A tyrosine on a loop, right beside a proline, marked one edge of the site on this target, a bacterial macro domain-containing protein. Next to it lay a hydrophobic patch formed by strands and a short helix. All structures and rankings described here were computed, and none was checked by experiment.

The target sequence was: MDIFLLDRNGGLVDLWQQYFSEDNVMPVRGFFDVFMDPYDVQCVVSPANSYGIMDGGYDGAITRYFGDGLQRCVQDHIINHYYGEQPVGTSFMVDIPGSDKKLIHTPTMRAPSAIADPLVVYRCMRTTLMCALNNRVESIVIPAFGGATGNVPYRSIAALMKEAYDQVMNPPKSLNWEYANRYLEDRFREM

The starting minibinder, 65 residues long, was: MVERVERKKEAFQMMGMSPRFVRHILKRLAEENPGVEVDLSGEDPEDLKEELDRVFERILERLRR

In silico complex, binder last:
């Protein structure tokens, strides 16, 4: 799966370049519409909120690019499958109306606010990658989970997204308490 | 077709691209344009970006004939 990590901030993009060495993980500095114009990715990711209100920032760029029907499609899914509120750090996929592309919706917050627990970044990246792989996505553009309004430090964003990537791409052969007790908080303190 | 290629060139110039992304684009351009020379040997980001510019110019030159 080809993974494009997209952000406007050069500092974050440089941190992604530092943390990710994999040839299939490509950090890009730019705007969503500028990236989408010359490059044909199969799947885009919206880090909106638990209610699928996609009216600002990166989500606003997505809805401007694809049209207003996309937000309605996301909100209908939340109503029908999550009964009106999607849990933070969960993911689902929808077909984008009028396009051959898919959208994964992965809220970092219930409503727009600073993120108190940066481990949400790890969960969002993990569930996004799981959703993409389980749906056989071959190419995906992923934003910075916890950036902007979330106000998570860029180094924490890059490190937590890398940790999620490593966990998903290198699953254990068996499950036991030795593996289960390697929780993220201890690894983050050792980084 | 010339206009589409020119827009792609301009869009990539507006982005900050990692060396891995530039190599990926160069490989795709080589596959899509048989007979256009593409040099993937560069390791320096600046050399890779210069090669990308040269490859777009070679494509445009062929299309304008």
């Amino acid at each position: 799966m080809d993974i494009f990590l997209l952000d406007r901030n050069g500092g974050l993009v440089d941190l992604w370049q530092q943390y990710f060495s994999e040839d299939n993980v490509m950090p890009v500095r730019g705007f969503f519409d500028v990236f989408m114009d010359p490059y044909d990715v199969q799947c885009v990711v919206s880090p909106a909120n638990s209610y699928g209100i996609m009216d600002g920032g990166y989500d606003g760029a997505i809805t401007r690019y694809f049209g207003d029907g996309l937000q309605r499609c996301v909100q209908d899914h939340i109503i029908n499958h999550y009964y009106g509120e999607q849990p933070v750090g969960t993911s689902f996929m929808v077909d984008i109306p009028g396009s051959d592309k898919k959208l994964i919706h992965t809220p970092t917050m219930r409503a727009p606010s600073a993120i108190a627990d940066p481990l949400v970044v790890y969960r969002c990246m993990r569930t996004t990658l799981m959703c993409a792989l389980n749906n056989r996505v071959e190419s995906i553009v992923i934003p910075a989970f916890g950036g902007a309004t979330g106000n998570v430090p860029y180094r924490s964003i890059a490190a937590l997204m890398k940790e999620a990537y490593d966990q998903v791409m290198n699953p254990p052969k068996s499950l036991n308490w030795e593996y289960a007790n390697r929780y993220l908080e201890d690894r983050f303190r050792e980084m | 077709m010339v206009e589409r290629v020119e827009r792609k060139k301009e869009a990539f110039q507006m982005m900050g691209m990692s060396p891995r992304f530039v190599r990926h684009i160069l490989k795709r351009l080589a596959e899509e344009n048989p007979g256009v020379e593409v040099d993937l040997s560069g390791e320096d980001p600046e050399d890779l970006k210069e090669e990308l510019d040269r490859v777009f110019e070679r494509i445009l030159e062929r299309l304008r004939r």

The binder's first helix rested on target Pro38 and Val34, the following loop ran along target Pro27 to Arg29, and the second helix covered the patch as far as target Tyr39. Each mutant was compared with the parent sequence, meaning the best design at that point.

The first mutant was p.Arg28Leu, in the second helix, where the arginine lay against target Tyr39 and hydrogen-bonded to it. Computed binding went up, and the mutation was kept. Leucine still leaned on the ring, which suggested that a compact nonpolar side chain suited this edge and that the hydrogen bond was dispensable.

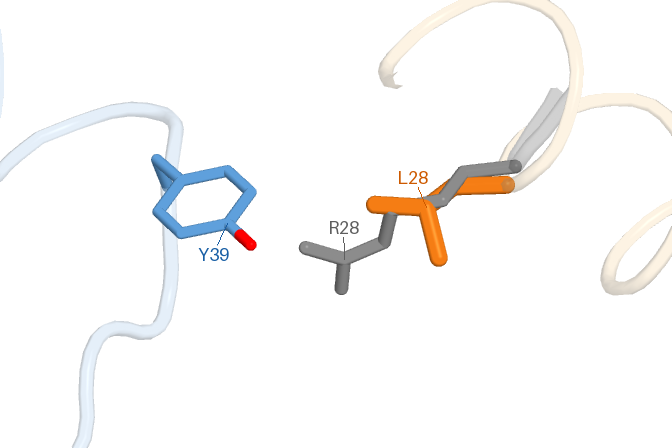
The p.Arg28Leu site beside target Tyr39, with the old side chain in gray, the new one in orange and the target's residues in blue. The close-ups each come from a single predicted structure, whose polar contacts are dashed; the description keeps to bonds found in a majority of the models.

In the same helix, p.Phe21Lys replaced a ring nestled among target Phe4, Met26, Val28 and Phe35. This mutant ranked far lower. It could not be placed reliably on the target, probably because a charged amine is costly to bury among hydrophobic side chains.

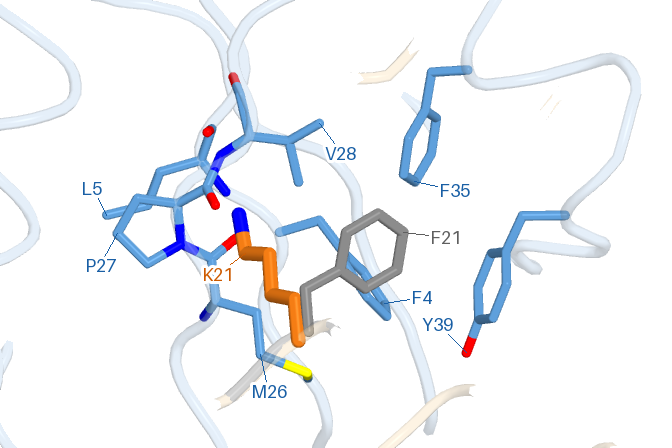
The p.Phe21Lys mutant laid onto the parent's pose, among target Phe4, Met26, Val28 and Phe35.

Near the start of that helix, p.Arg20Pro removed an arginine that hydrogen-bonded to target Gln17 and the backbone of target Phe20, Glu22 and Val25, while touching target Ser21 and Asp23. The predicted effect was positive, and proline entered the parent sequence. It rested on target Met26, and binder Ser18 gained packing and a backbone-to-backbone hydrogen bond with target Pro27, although binder Leu28 eased off target Tyr39. Proline fits well in a helix's first turn and may have steadied the junction with the loop.

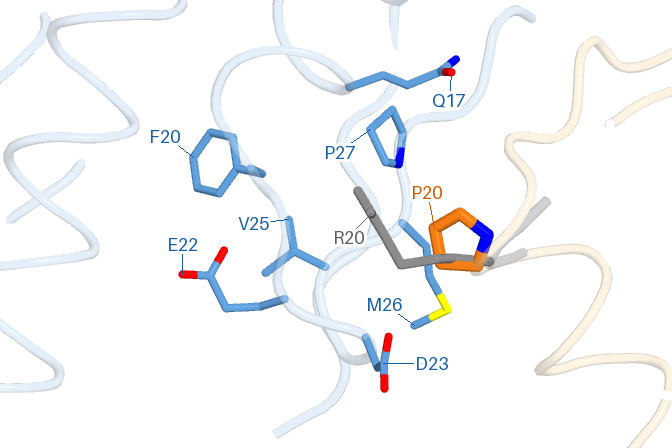
The p.Arg20Pro site with target Gln17, Asp23, Met26 and Pro27.

The pair p.Arg7Lys/p.Leu28Lys changed a first-helix arginine that grazed target Asp37 and the leucine that now only brushed target Tyr39. Computed binding went down. Binder Lys7 had no lasting contact, and Lys28 just reached the tyrosine. A penalty for positive charge at position 28 would fit the earlier gain from removing arginine, but the two mutations were not separated.

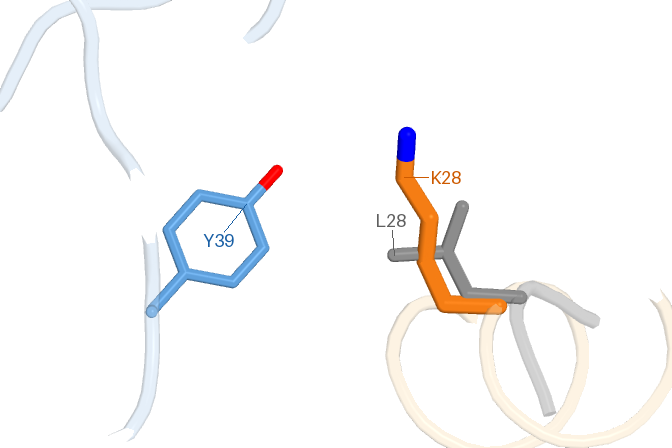
The p.Leu28Lys mutation beside target Tyr39.

At the end of the first helix, p.Met14Tyr exchanged a methionine that lay on target Val34. The predicted effect was strongly negative. Tyrosine hardly met the valine, and binder Ser18 lost its contact with target Gln17. The bulky, rigid ring may have been hard to accommodate without disturbing the adjoining loop.

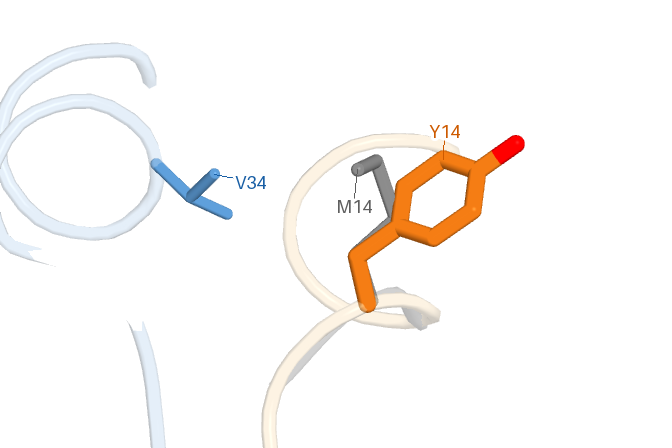
The p.Met14Tyr mutation next to target Val34.

With p.Ile25Lys, a charge replaced a second-helix side chain that sat against target Tyr39. Computed binding fell sharply, and no dependable bound arrangement emerged. The likely explanation was that the tyrosine ring needed a nonpolar partner here.

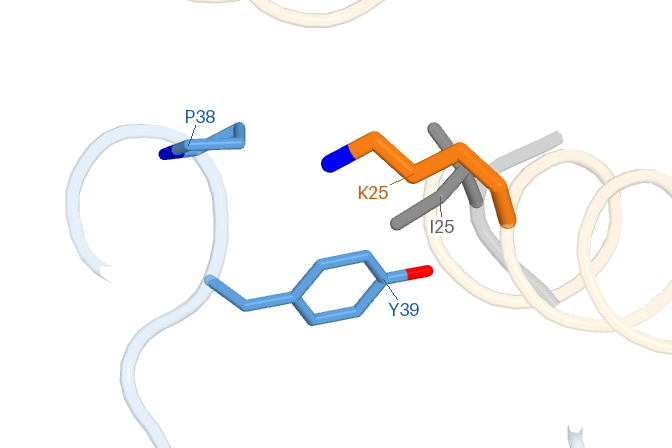
The p.Ile25Lys site with target Pro38 and Tyr39.

The mutant p.Val2Ile/p.Met14Glu altered a valine away from the interface and, again, the methionine on target Val34. It ranked higher, and both mutations were carried forward. Binder Ile2 made no regular contact and Glu14 only skimmed target Val34, so the contacts did not explain the gain, nor could either mutation be credited alone. Since glutamate and tyrosine both gave up the packing on that valine, its loss was unlikely to be the whole reason tyrosine had fared badly.

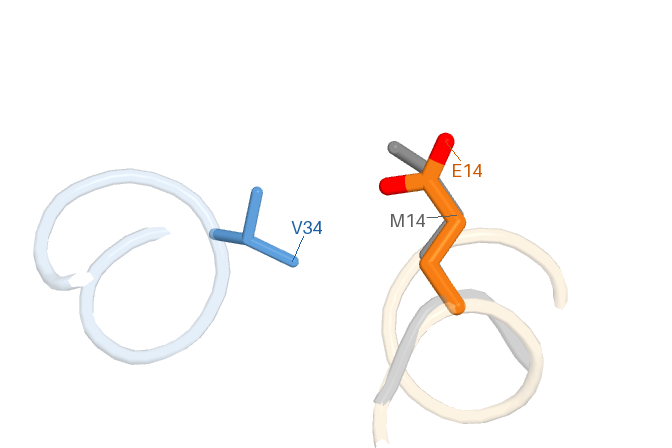
The p.Met14Glu mutation next to target Val34.

In p.Arg7Lys/p.Ile25Val, the arginine had by now no consistent partner, while the isoleucine supported target Tyr39. The predicted effect was negative. Neither new residue held a contact, and binder Met15 came away from target Pro38. Valine, one carbon smaller, was plausibly too short to reach the tyrosine, although the lysine may have contributed.

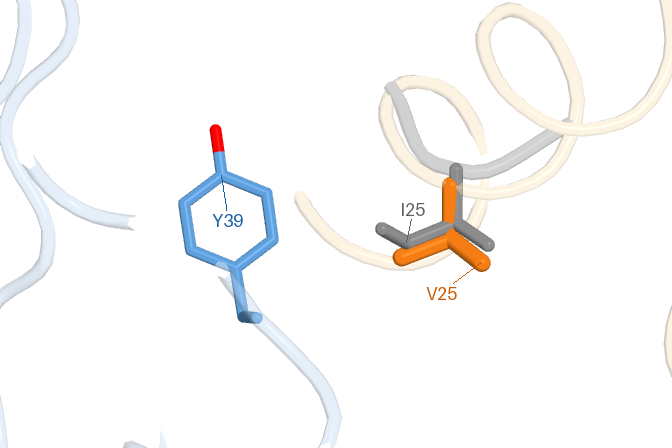
The p.Ile25Val mutation with target Tyr39.

Within the first helix, p.Arg7Lys/p.Lys8Met changed that same free arginine and a lysine lying on target Pro38. The mutant ranked lower than the parent sequence. Binder Met8 still met the proline and Lys7 stayed unengaged, but Met15 lost its hold on target Val34 and Pro38, hinting at a small shift in how the binder sat.

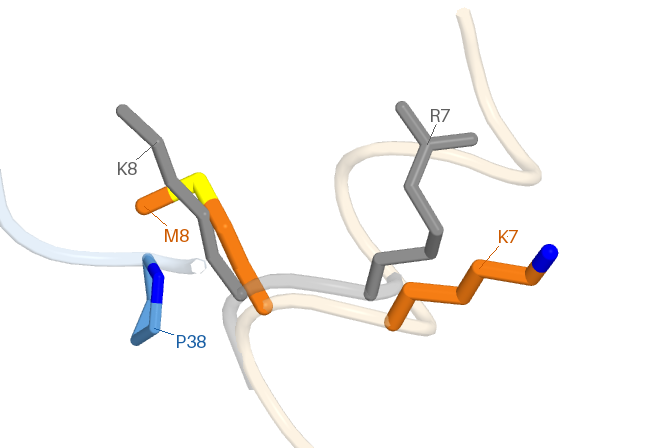
The p.Arg7Lys/p.Lys8Met pair near target Pro38.

Next, p.Pro20Ile replaced the proline, which in this parent touched target Asp23 and Met26. Computed binding went down steeply. Isoleucine reached the same residues, yet binder Ser18 lost its packing and backbone-to-backbone hydrogen bond with target Pro27, and binder Met15 left target Pro38. Proline's value therefore seemed to lie in the backbone shape it imposed, which a beta-branched residue might not reproduce.

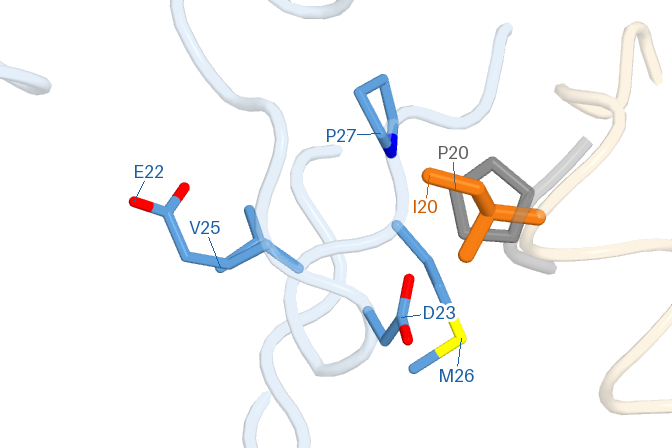
The p.Pro20Ile site with target Asp23, Met26 and Pro27.

The single mutation p.Lys8Met revisited the lysine on target Pro38, this time leaving binder Arg7 in place. Its predicted effect was negative. Methionine kept the proline contact and binder Leu28 regained target Tyr39, but binder Met15 again parted from target Pro38. This mutation was thus unfavorable by itself, perhaps because lysine's aliphatic stem already supplied the packing while its charged tip suited the solvent.

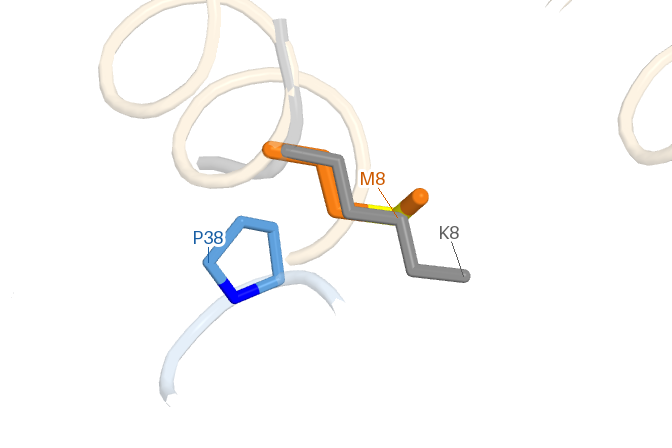
The p.Lys8Met mutation against target Pro38.

The mutant p.Arg4Thr/p.Glu50Arg involved residues of the first and third helices, neither in regular contact with the target. Its rank was essentially unchanged, and the parent sequence stayed. Both new side chains remained off the interface. A salt bridge appeared between binder Arg7 and target Asp37 without evident benefit, possibly because water competes well for exposed charges.

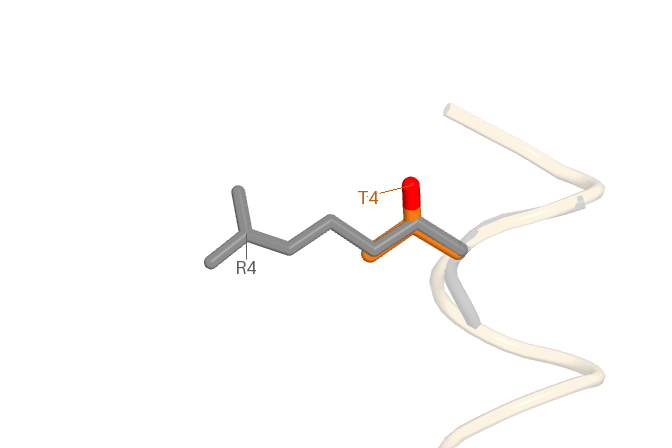
The p.Arg4Thr site, with no target residue close enough to be drawn.

In the second helix, p.Pro20Leu/p.His24Leu replaced the proline on target Asp23 and Met26, along with a histidine that contacted target Phe4, Met26 and Tyr39 and hydrogen-bonded to the tyrosine. The predicted effect was severely negative. No trustworthy pose was found. Losing the proline's rigidity, the histidine's combination of flat ring and polar nitrogen, or both could have been responsible.

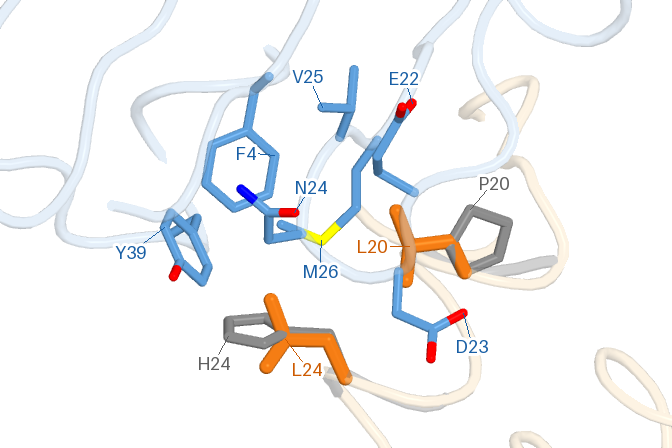
The p.Pro20Leu/p.His24Leu mutant laid onto the parent's pose, with target Phe4, Asp23, Met26 and Tyr39.

In the binder's loop, p.Met15Leu/p.Met17Phe changed one methionine that spanned target Val28, Val34, Phe35 and Pro38 and another that grazed target Pro27. The pair ranked much lower. Binder Leu15 kept the valines and phenylalanine but missed target Pro38, while binder Phe17 only brushed target Gln17. A salt bridge from binder Arg7 to target Asp37 and renewed packing of binder Leu28 on target Tyr39 did not compensate. Methionine's longer reach may have mattered at position 15, though the added ring could also have strained the loop.

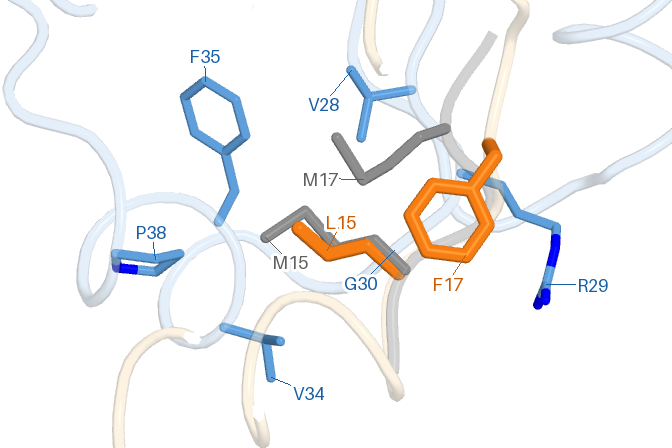
The p.Met15Leu/p.Met17Phe pair with target Val28, Val34, Phe35 and Pro38.

With p.Phe12Ser/p.Pro19Arg, the binder exchanged a first-helix ring resting on target Pro38 and a proline at the head of the second helix that lightly touched target Gln17. Computed binding dropped a long way. Binder Ser12 scarcely reached target Tyr39, and the arginine remained marginal at Gln17. Binder His24 lost its packing and hydrogen bond with the tyrosine, binder Met15 and Phe21 met that ring instead, and Met15 left target Pro38. This looked like repacking around the space the phenylalanine had vacated, though the proline's share could not be separated.

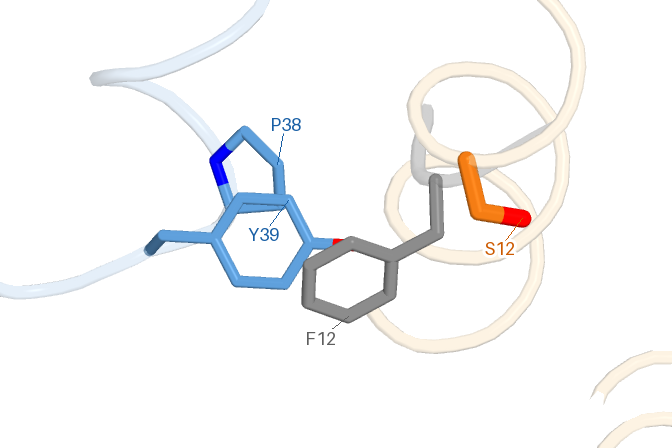
The p.Phe12Ser mutation with target Pro38 and Tyr39.

The mutation p.Asn33Tyr fell in the loop after the second helix, where asparagine had no stable contact with the target. Computed binding held about level, and the mutation was not adopted. Tyrosine found no partner either, as expected for a position outside the interface.

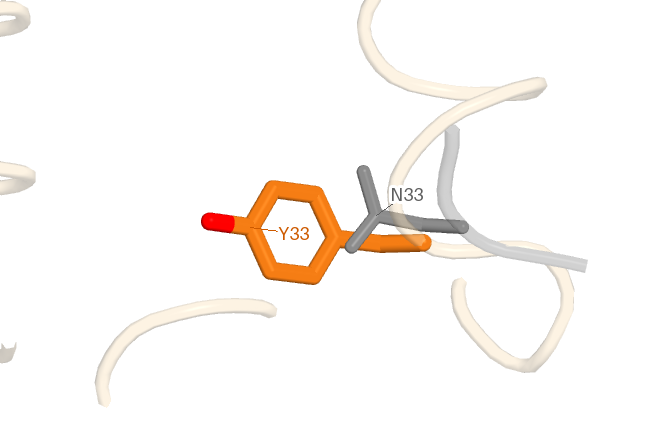
The p.Asn33Tyr site, with no target residue near enough to show.

The mutant p.Phe21Leu put an aliphatic side chain in place of the ring among target Phe4, Met26, Val28 and Phe35. It ranked far below the parent sequence. As with lysine, the binder had no convincing placement. Hydrophobicity alone was apparently insufficient, and the patch probably required the size and flat face of the aromatic ring.

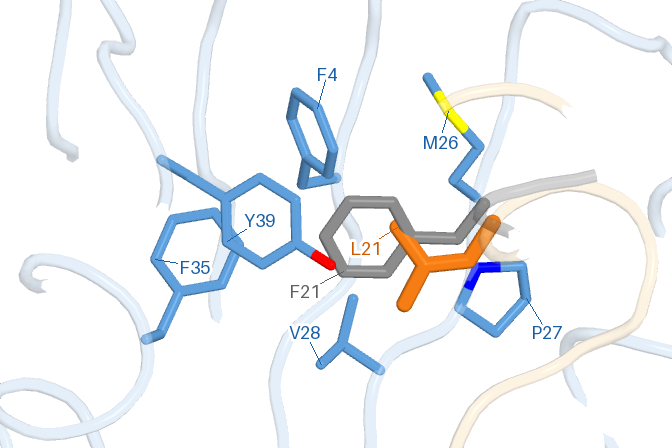
The p.Phe21Leu mutant laid onto the parent's pose, among target Phe4, Met26, Val28 and Phe35.

The reversion p.Pro20Arg restored the original residue where proline touched target Asp23 and Met26. Computed binding went down. Arginine recovered its hydrogen bonds to target Gln17 and the backbone of target Phe20, Glu22 and Val25, as well as its contacts with target Ser21 and Asp23. These presumably did not repay the cost of ordering and desolvating a long side chain while giving up proline's restraint.

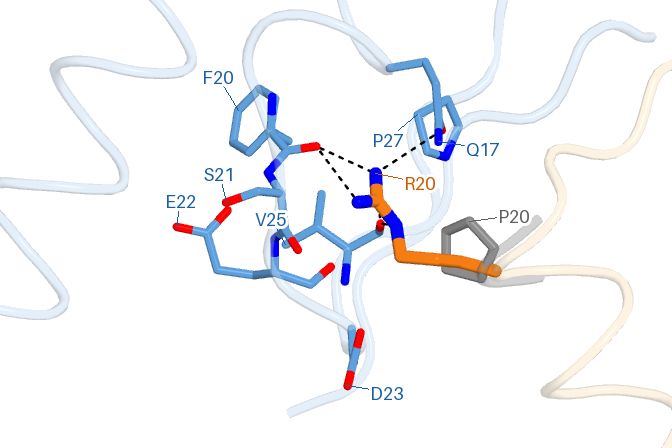
The p.Pro20Arg site with target Gln17, Phe20, Glu22, Asp23 and Val25.

The best design overall carried p.Val2Ile/p.Met14Glu/p.Arg20Pro/p.Arg28Leu. It ranked far higher than the starting design, and its interface was predicted with confidence.

Its sequence was: MIERVERKKEAFQEMGMSPPFVRHILKLLAEENPGVEVDLSGEDPEDLKEELDRVFERILERLRR

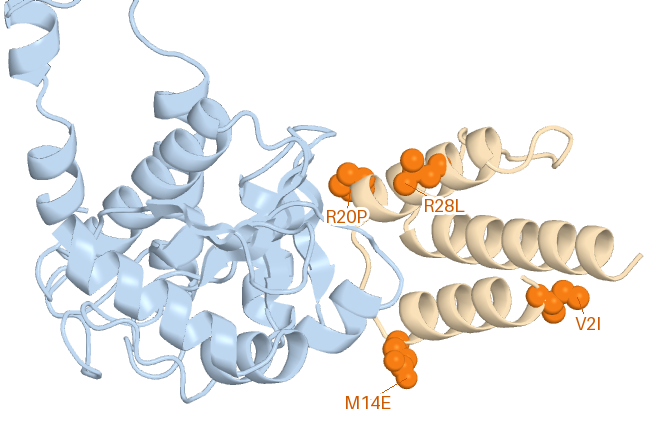
The whole final complex, with the target in pale blue, the binder in pale orange and the side chains that differ from the start as orange spheres.

For this target, the predictions favored an aromatic ring at binder position 21, seated among target Phe4, Met26, Val28 and Phe35. Around target Tyr39 they preferred binder His24, which both packed and hydrogen-bonded, a full-sized hydrophobic residue at Ile25, and leucine over a positive charge at position 28. Target Pro38 was best covered by binder Lys8, Ala11 and Phe12, with the long, flexible Met15 bridging to the hydrophobic patch. The evidence for Phe12, Met15 and His24 rested on their contacts and on double mutants only.

The favored backbone let binder Gly16 and Ser18 hydrogen-bond to the main chain of target Arg29 and Pro27, respectively, with proline at binder position 20. The predictions argued against lysine at binder position 21 or 25, leucine at 21, tyrosine at 14, methionine at 8, and isoleucine or arginine at 20. On the whole, they rewarded well-fitted nonpolar side chains and a restrained backbone over additional side-chain hydrogen bonds or salt bridges.